# Designing a minibinder against a Deinococcus Knr4/Smi1-like protein

The target was a Knr4/Smi1-like domain-containing protein from Deinococcus.

Target sequence: MSALTLARVLAQHFPQVRAHVRAGVTSAALDAAETSLGFPFPQEVRDTYQAADGQDAPLPGVLLGLTWLPLDEVVREHAAWLELAADDASLTSRPAGAVQPVTFSARWLPFASDGAGNGLAVDLDPGPAGKAGQIITYGPDERERLVLAPNLPAFFCWVAEQIGAGRVTVKGDDVRLGGQASFLDAARILF

Starting minibinder: SEEELIEELVKKYGLTEEEVEVLKEMIKKKGLEMLKKRLKIWEKVHKKRGDFSNFIKILKRKLR

Backbone model:
């Protein structure tokens, strides 16, 4: 539902943008992705990807400048990050203790990317102050991890609200929220 | 070494002088090992769907 709302809002506000939201995946594709990653996805994640399967071109990113990854790219990005995963006690989060101090967790679903190693994930391995399904920032430039939303539909709803309110501009591949060229930088102020 | 890595990247991706300066600034501010880590991530995860010029643009933005 929230994924379809986002797709409609994008089409209404940015009809000339070259990246389009893809049709949703089958239940079988989700079952295969769960097998590849080794854990069941929350129903709200399954519902999101059954409604729409990310974007068909990497730029402009439809999630406020971040590329919304198709499911097959979520699986590939997860596998790649897992090879690089490590504990790192210098990592922090906001709220404190909400996100485990790791570079990546096997139970994160990386669904959005800036194309340079930073992105958003569905966090199914939260710290003591967090909740499973929370939407987090991560990556080498996101050393203080932010909790952006309690779940994926809430995050998509919030994104759709920003676009619907006229706060997002797109010029070529450049996407701005309230004049800010990087959503991840803007998020440090907003959240 | 910094010089060797930058020369390899120029050969491999055809970098502009501006792009080289971004890489030098990245090394200065974050270190050579951090750039190597970022390159490994990009090549493993992002190379197929993106290009190196876009990667450099994002790095520049992150350097402030």
């Amino acid at each position: 539902m929230s994924a379809l709302t986002l797709a409609r809002v994008l089409a209404q506000h940015f009809p000339q943008v070259r990246a389009h939201v893809r049709a949703g995946v089958t239940s079988a594709a989700l079952d295969a992705a769960e097998t590849s990653l080794g854990f069941p996805f929350p129903q709200e994640v399954r519902d999101t990807y059954q409604a729409a399967d990310g974007q068909d071109a990497p730029l402009p990113g439809v999630l406020l400048g971040l590329t919304w990854l198709p499911l097959d790219e979520v699986v590939r990005e997860h596998a790649a990050w897992l090879e690089l995963a490590a504990d790192d006690a210098s990592l922090t989060s906001r709220p404190a203790g909400a996100v485990q101090p790791v570079t990546f967790s096997a139970r994160w679903l990386p669904f959005a990317s800036d194309g340079a190693g930073n992105g958003l994930a569905v966090d199914l391995d939260p710290g003591p102050a967090g909740k499973a399904g929370q939407i987090i920032t991560y990556g080498p430039d996101e050393r203080e991890r932010l909790v952006l939303a309690p779940n994926l539909p809430a995050f998509f709803c919030w994104v759709a609200e920003q676009i619907g309110a006229g706060r997002v501009t797109v010029k070529g591949d450049d996407v701005r929220l309230g004049g800010q060229a990087s959503f991840l930088d803007a998020a440090r102020i907003l959240f | 070494s910094e010089e060797e890595l930058i020369e390899e990247l120029v050969k491999k991706y055809g970098l502009t002088e501006e792009e080289v300066e971004v890489l030098k600034e990245m090394i200065k501010k974050k270190g050579l090992e951090m750039l190597k880590k970022r390159l490994k991530i990009w090549e493993k995860v992002h190379k197929k769907r993106g290009d190196f010029s876009n990667f450099i643009k994002i790095l520049k933005r992150k350097l402030r």

All structures and shifts in binding described here were computed, not measured.

## Helix 3 and its flanks

The first step, K37I, replaced a lysine on binder helix 3 that had no stable contact with the target. Predicted affinity was far higher, and this design became the incumbent. The binder shifted, and I37 settled against target W81 and L84. A branched hydrocarbon probably covered this nonpolar patch better than a flexible, charged lysine.

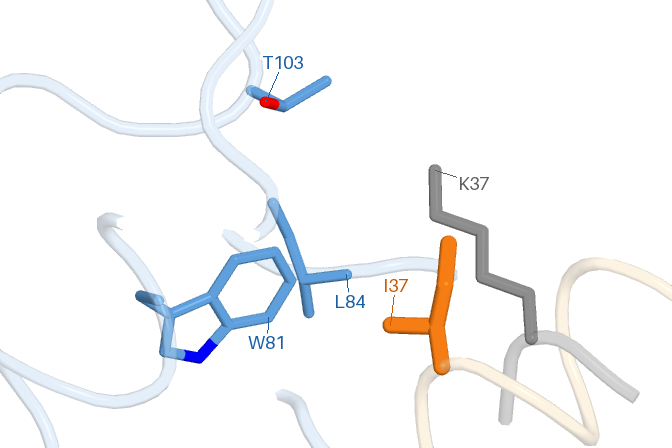
K37I near target W81, L84 and T103, with the old side chain gray, the new one orange and target residues blue. In every panel, a dashed line is a polar contact in that particular model; some don't hold up in repeat predictions, and the text doesn't count them.

K40L/K44R/R49M altered two lysines paired with target E83, and a loop arginine that paired with target E73 and hydrogen-bonded to the Q55 and D56 backbone. It scored below the incumbent. R44 kept its salt bridge, but L40 only grazed target L84, and M49 lay across the arginine's site without its polar bonds. Either loss could have mattered.

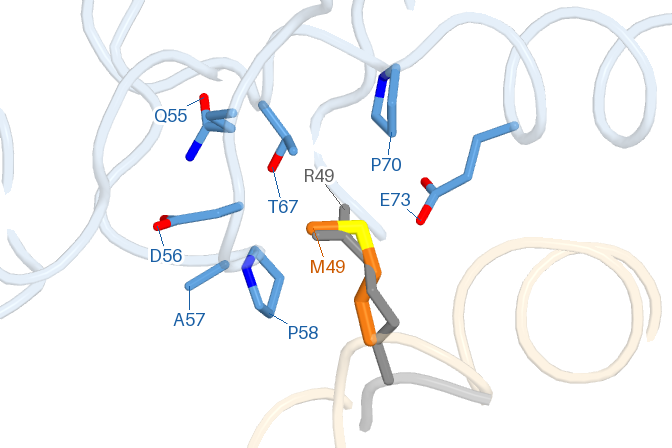
R49M among target Q55, D56, P58 and E73.

Next came E17P/I41N/K44E. Binder E17, in helix 2, had no regular partner; I41 touched target A80, W81 and L84; and K44 paired with target E83. The variant was expected to be a weaker binder. N41 hydrogen-bonded to target E77 but retained only W81 of its nonpolar partners, while E44 faced the like-charged E83. Poorer burial and repulsion were plausible costs, as was a proline within a helix.

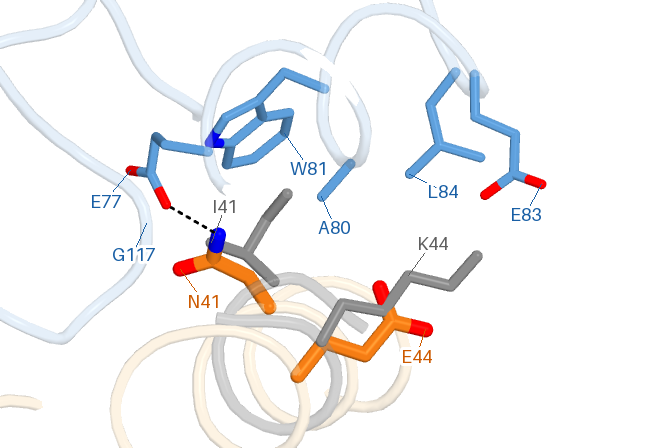
I41N/K44E beside target E77, W81, E83 and L84.

In M34H/I37F/F55Y, the outgoing methionine touched target P140, the isoleucine covered W81 and L84, and the helix 4 phenylalanine brushed G115. Predicted affinity was lower. Y55 rested on target G115 and A116, but H34 lost contact and F37 scarcely reached P140. The loss of helix 3 packing may have outweighed any gain.

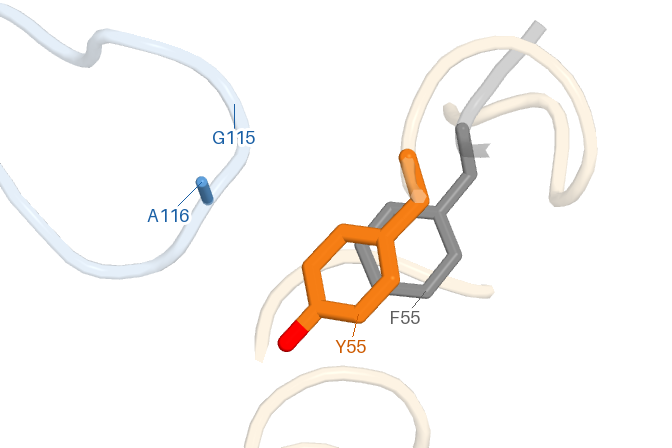
F55Y next to target G115 and A116.

K44L changed only the lysine that lay on target A80 and paired with E83. The design scored below the incumbent. Leucine still touched A80 but could not form the salt bridge, suggesting that the charge was useful in this design.

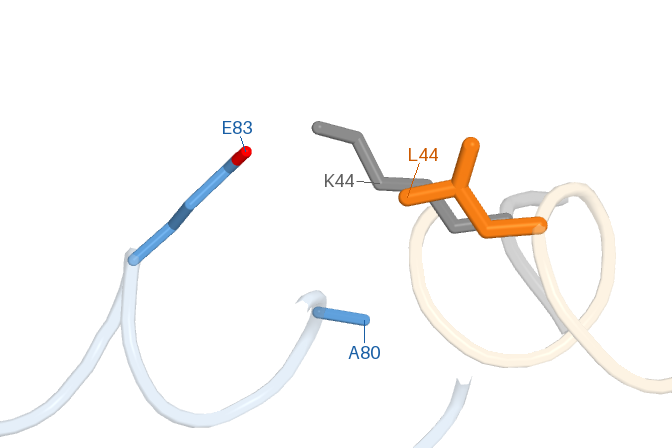
K44L with target A80 and E83.

## The loop between helices 3 and 4

R49H/F55L replaced the arginine bonded to target Q55, D56 and E73, along with the phenylalanine skimming G115. Predicted affinity was much lower. L55 remained peripheral, while H49 hydrogen-bonded to target E73 but lost the salt bridge and backbone bonds. Histidine, shorter and mostly neutral, probably could not do arginine's job.

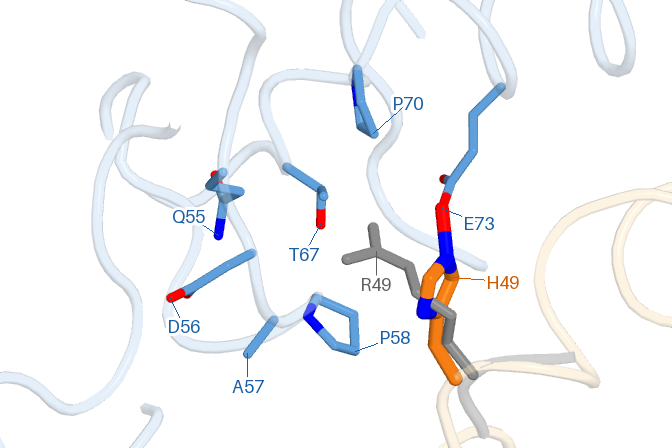
R49H near target Q55, D56, P58 and E73.

I41V/R49L exchanged the same arginine and shortened the isoleucine lying on target A80, W81 and L84. It scored far below the incumbent. V41 reached only target W81, and L49 only P58. Their effects could not be separated, but methionine, histidine and leucine at position 49 had all lost the backbone bonds, pointing to a role for arginine's guanidinium group.

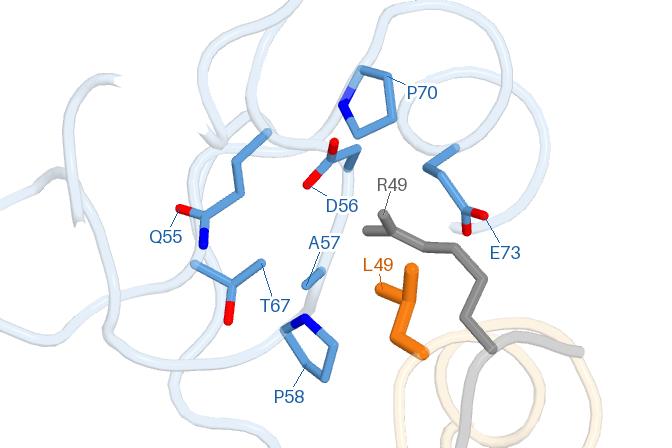
R49L amid target Q55, D56, P58 and E73.

## Around target L84 and D141

Before R38K/K40F, binder R38 touched target A116 and P140 and paired with D141, while K40 touched L84 and paired with E83. The variant was expected to be a stronger binder, and both changes joined K37I in the incumbent. K38 preserved the D141 bridge, and F40 spread over target A80, E83 and L84. The ring's broad coverage probably compensated for the E83 bridges lost by both K40 and K44.

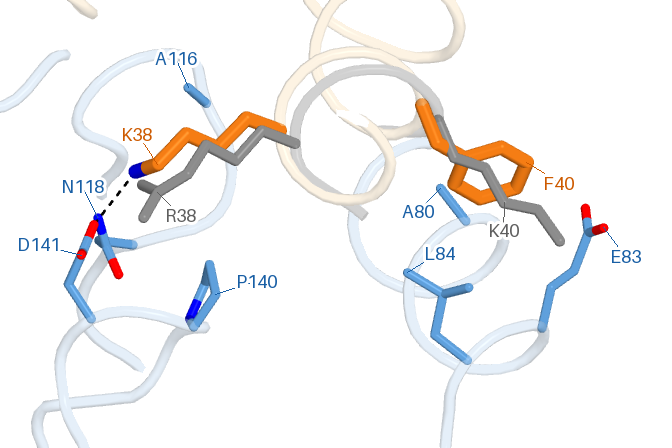
R38K/K40F with target A80, E83, L84, A116 and D141.

K62F replaced a helix 4 lysine that leaned on target D141 and paired with E142. Predicted affinity was essentially unchanged, so K62 stayed. Phenylalanine retained the D141 contact without the salt bridge, which suggested that the bridge contributed little overall.

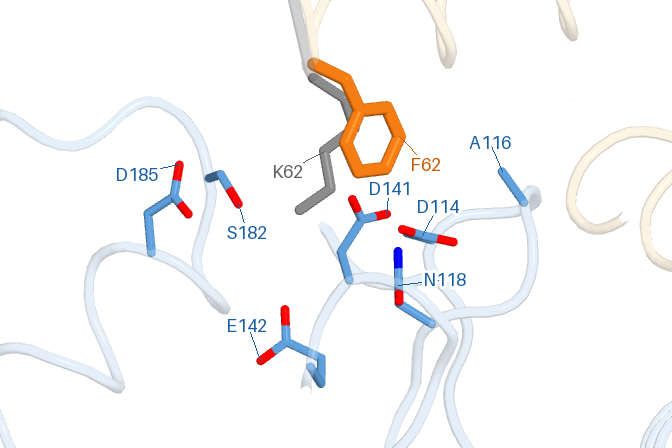
K62F near target D141, E142 and D185.

F40K/V45I restored lysine in place of the ring covering target A80, E83 and L84, and enlarged a valine resting on R76 and E77. The result scored far below the incumbent. I45 met target E77, A80 and W81 but lost the backbone hydrogen bond to R76; K40 touched only L84. Binder I37 also left W81, so disrupted packing along the helix was a likely cause.

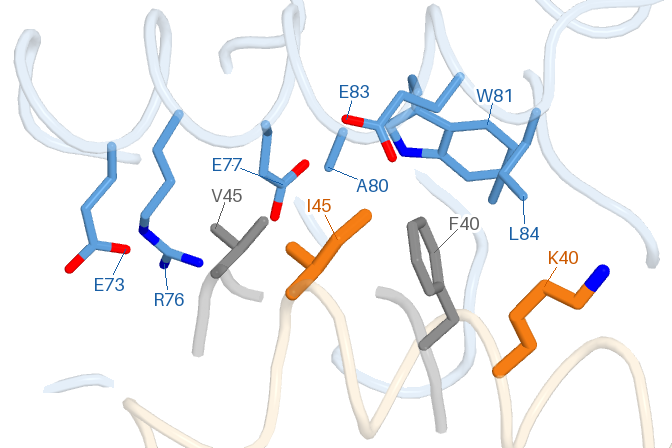
F40K/V45I along target R76, E77, A80, W81 and L84.

## Helices 3 and 4 across the binding face

V45F/H46F placed phenylalanines where valine had touched target R76 and E77, and histidine had hydrogen-bonded to E77 and S113. Predicted affinity was far lower. No reliable bound arrangement emerged, so contacts could not explain the result, although adjacent bulky rings might have crowded the interface.

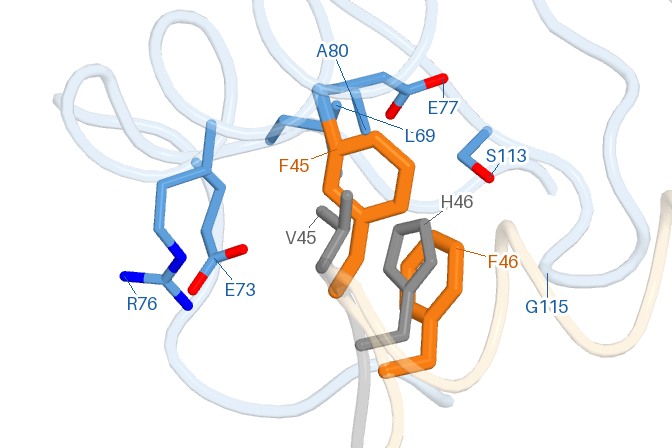
V45F/H46F with target L69, R76, E77 and S113.

I37F/N54A altered the isoleucine then touching target W81 and P140, and a helix 4 asparagine resting on L59. This was expected to be a much weaker binder. F37 reached target W81, L84 and P140, but binder I41 lost L84 and A116, and A54 made no lasting contact. Both designs containing F37 had lost some nonpolar packing, hinting at a poor fit, though neither isolated it.

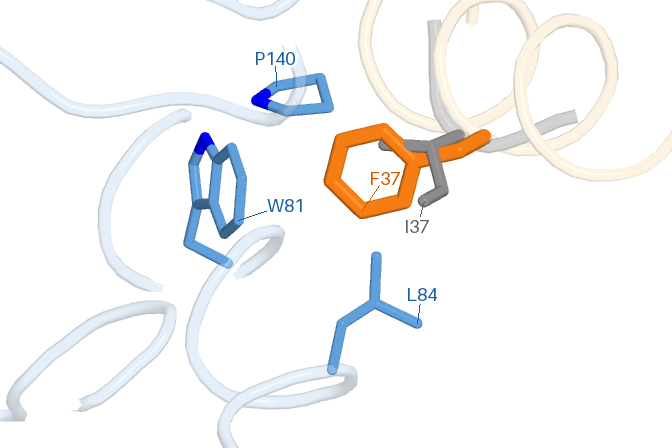
I37F beside target W81, L84 and P140.

H46F/N54D/I58V replaced the histidine bonded to target E77 and S113, the asparagine on L59, and an isoleucine on D114 and G115. It scored above the incumbent, and all three changes were carried forward. D54 and V58 kept their predecessors' partners, while F46 nestled among target L69, E73, S113 and G115. That packing may have helped, but the credit could not be divided. Since F46 was tolerated here, the earlier V45F/H46F loss probably arose from F45 or the combination.

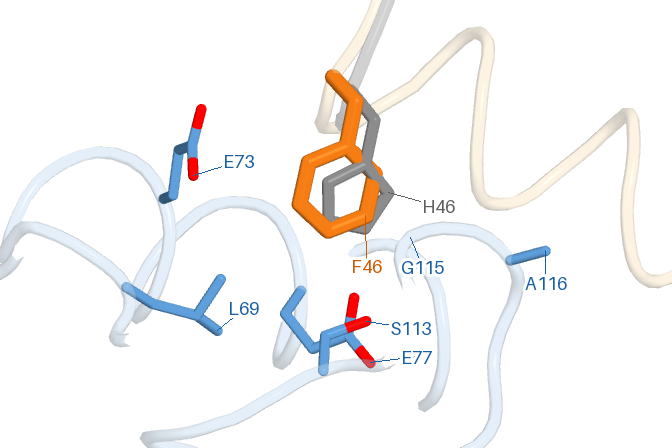
H46F among target L69, E73, S113 and G115.

W42I/F46E/K62R swapped that ring for an acid, and also changed a tryptophan grazing target G115 and the lysine on D141. Predicted affinity was lower. I42 remained marginal and E46 found no stable partner, while R62 formed salt bridges with target D114, E142 and D185. These apparently could not offset trading the ring's packing for a negative charge near an acidic surface.

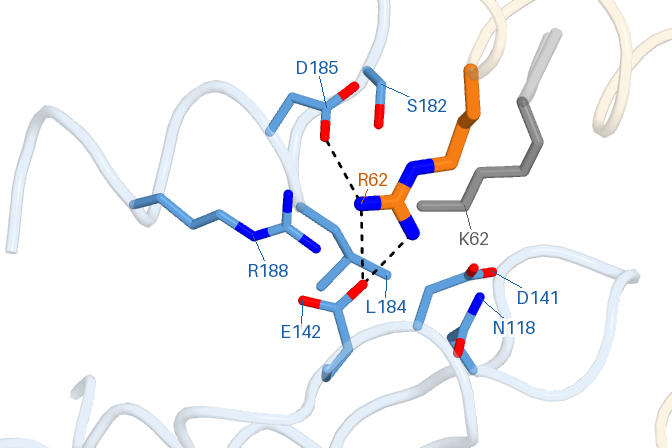
K62R near target D141, E142, D185 and R188.

R49L/K57P/K62R changed the loop arginine bonded to target Q55, D56 and E73, a lysine paired with D173, and the lysine on D141. The design scored below the incumbent. R62 again gained salt bridges, but L49 touched only target P58 and P57 had no steady partner. Lost polar bonds probably contributed, and proline may have distorted helix 4.

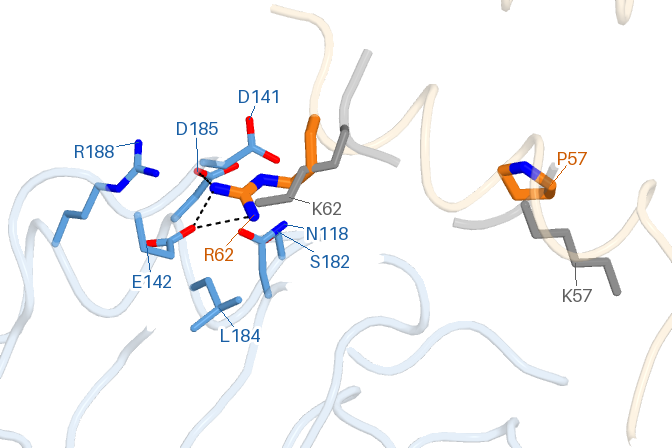
K57P/K62R, with target D141, E142, D185 and R188 drawn.

## Along the target helix from E73 to L84

F40L, on its own, replaced the ring spanning target A80, E83 and L84. Predicted affinity was far lower. Leucine reached only L84, and binder I41 lost A80, although K44 regained its bridge to E83. Being hydrophobic was apparently not enough: like lysine, leucine covered less of this helix than phenylalanine did.

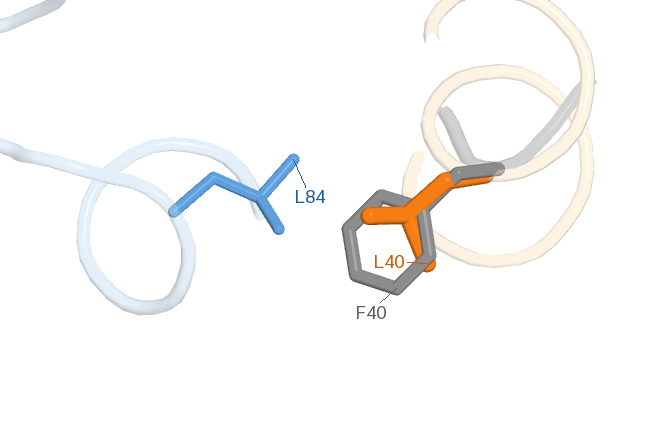
F40L beside target L84, with the old binder laid onto the new pose.

V45K/K48E replaced the valine against target E73, R76 and E77, and a loop lysine close to the like-charged R76. The variant was expected to be a far weaker binder. Yet K45 paired with target E77, and E48 with R76. The cost of stripping water from K45 may have outweighed those bridges, together with packing lost by binder I41, F46 and V58.

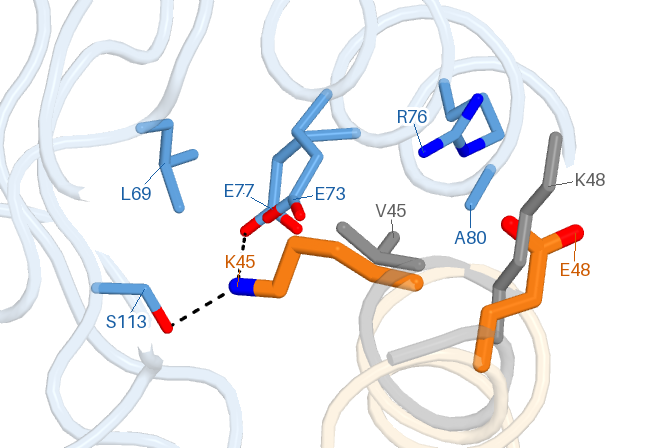
V45K/K48E among target L69, R76, E77 and S113.

## The interface as a whole

The best design carried K37I/R38K/K40F/H46F/N54D/I58V. It scored far above the starting design, and its interface was modelled with confidence.

Final sequence: SEEELIEELVKKYGLTEEEVEVLKEMIKKKGLEMLKIKLFIWEKVFKKRGDFSDFIKVLKRKLR

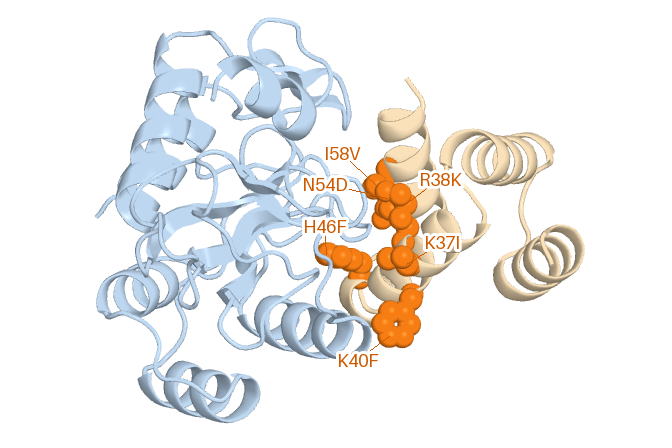
The final complex, with the target pale blue, the binder pale orange and side chains that differ from the start as orange spheres.

The predictions favored a closely fitted nonpolar face on binder helix 3. Single changes gave the clearest support for isoleucine at 37, against target W81, and phenylalanine at 40, across target A80, E83 and L84. Combined changes pointed less directly to isoleucine at 41, a compact valine at 45, and phenylalanine at 46 beside target L69 and G115.

Around that face, they favored arginine at binder position 49, bonded to target E73 and the Q55 and D56 backbone. Every incumbent also kept positive residues at 38, paired with target D141, and at 44, near E83. Position 62 seemed more forgiving.

The predictions disfavored leucine at 40 or 44, and designs that enlarged I37 or V45, shrank I41, replaced R49, put acids at 44 or 46, or introduced helical prolines. Extra salt bridges did not rescue designs that had given up central packing.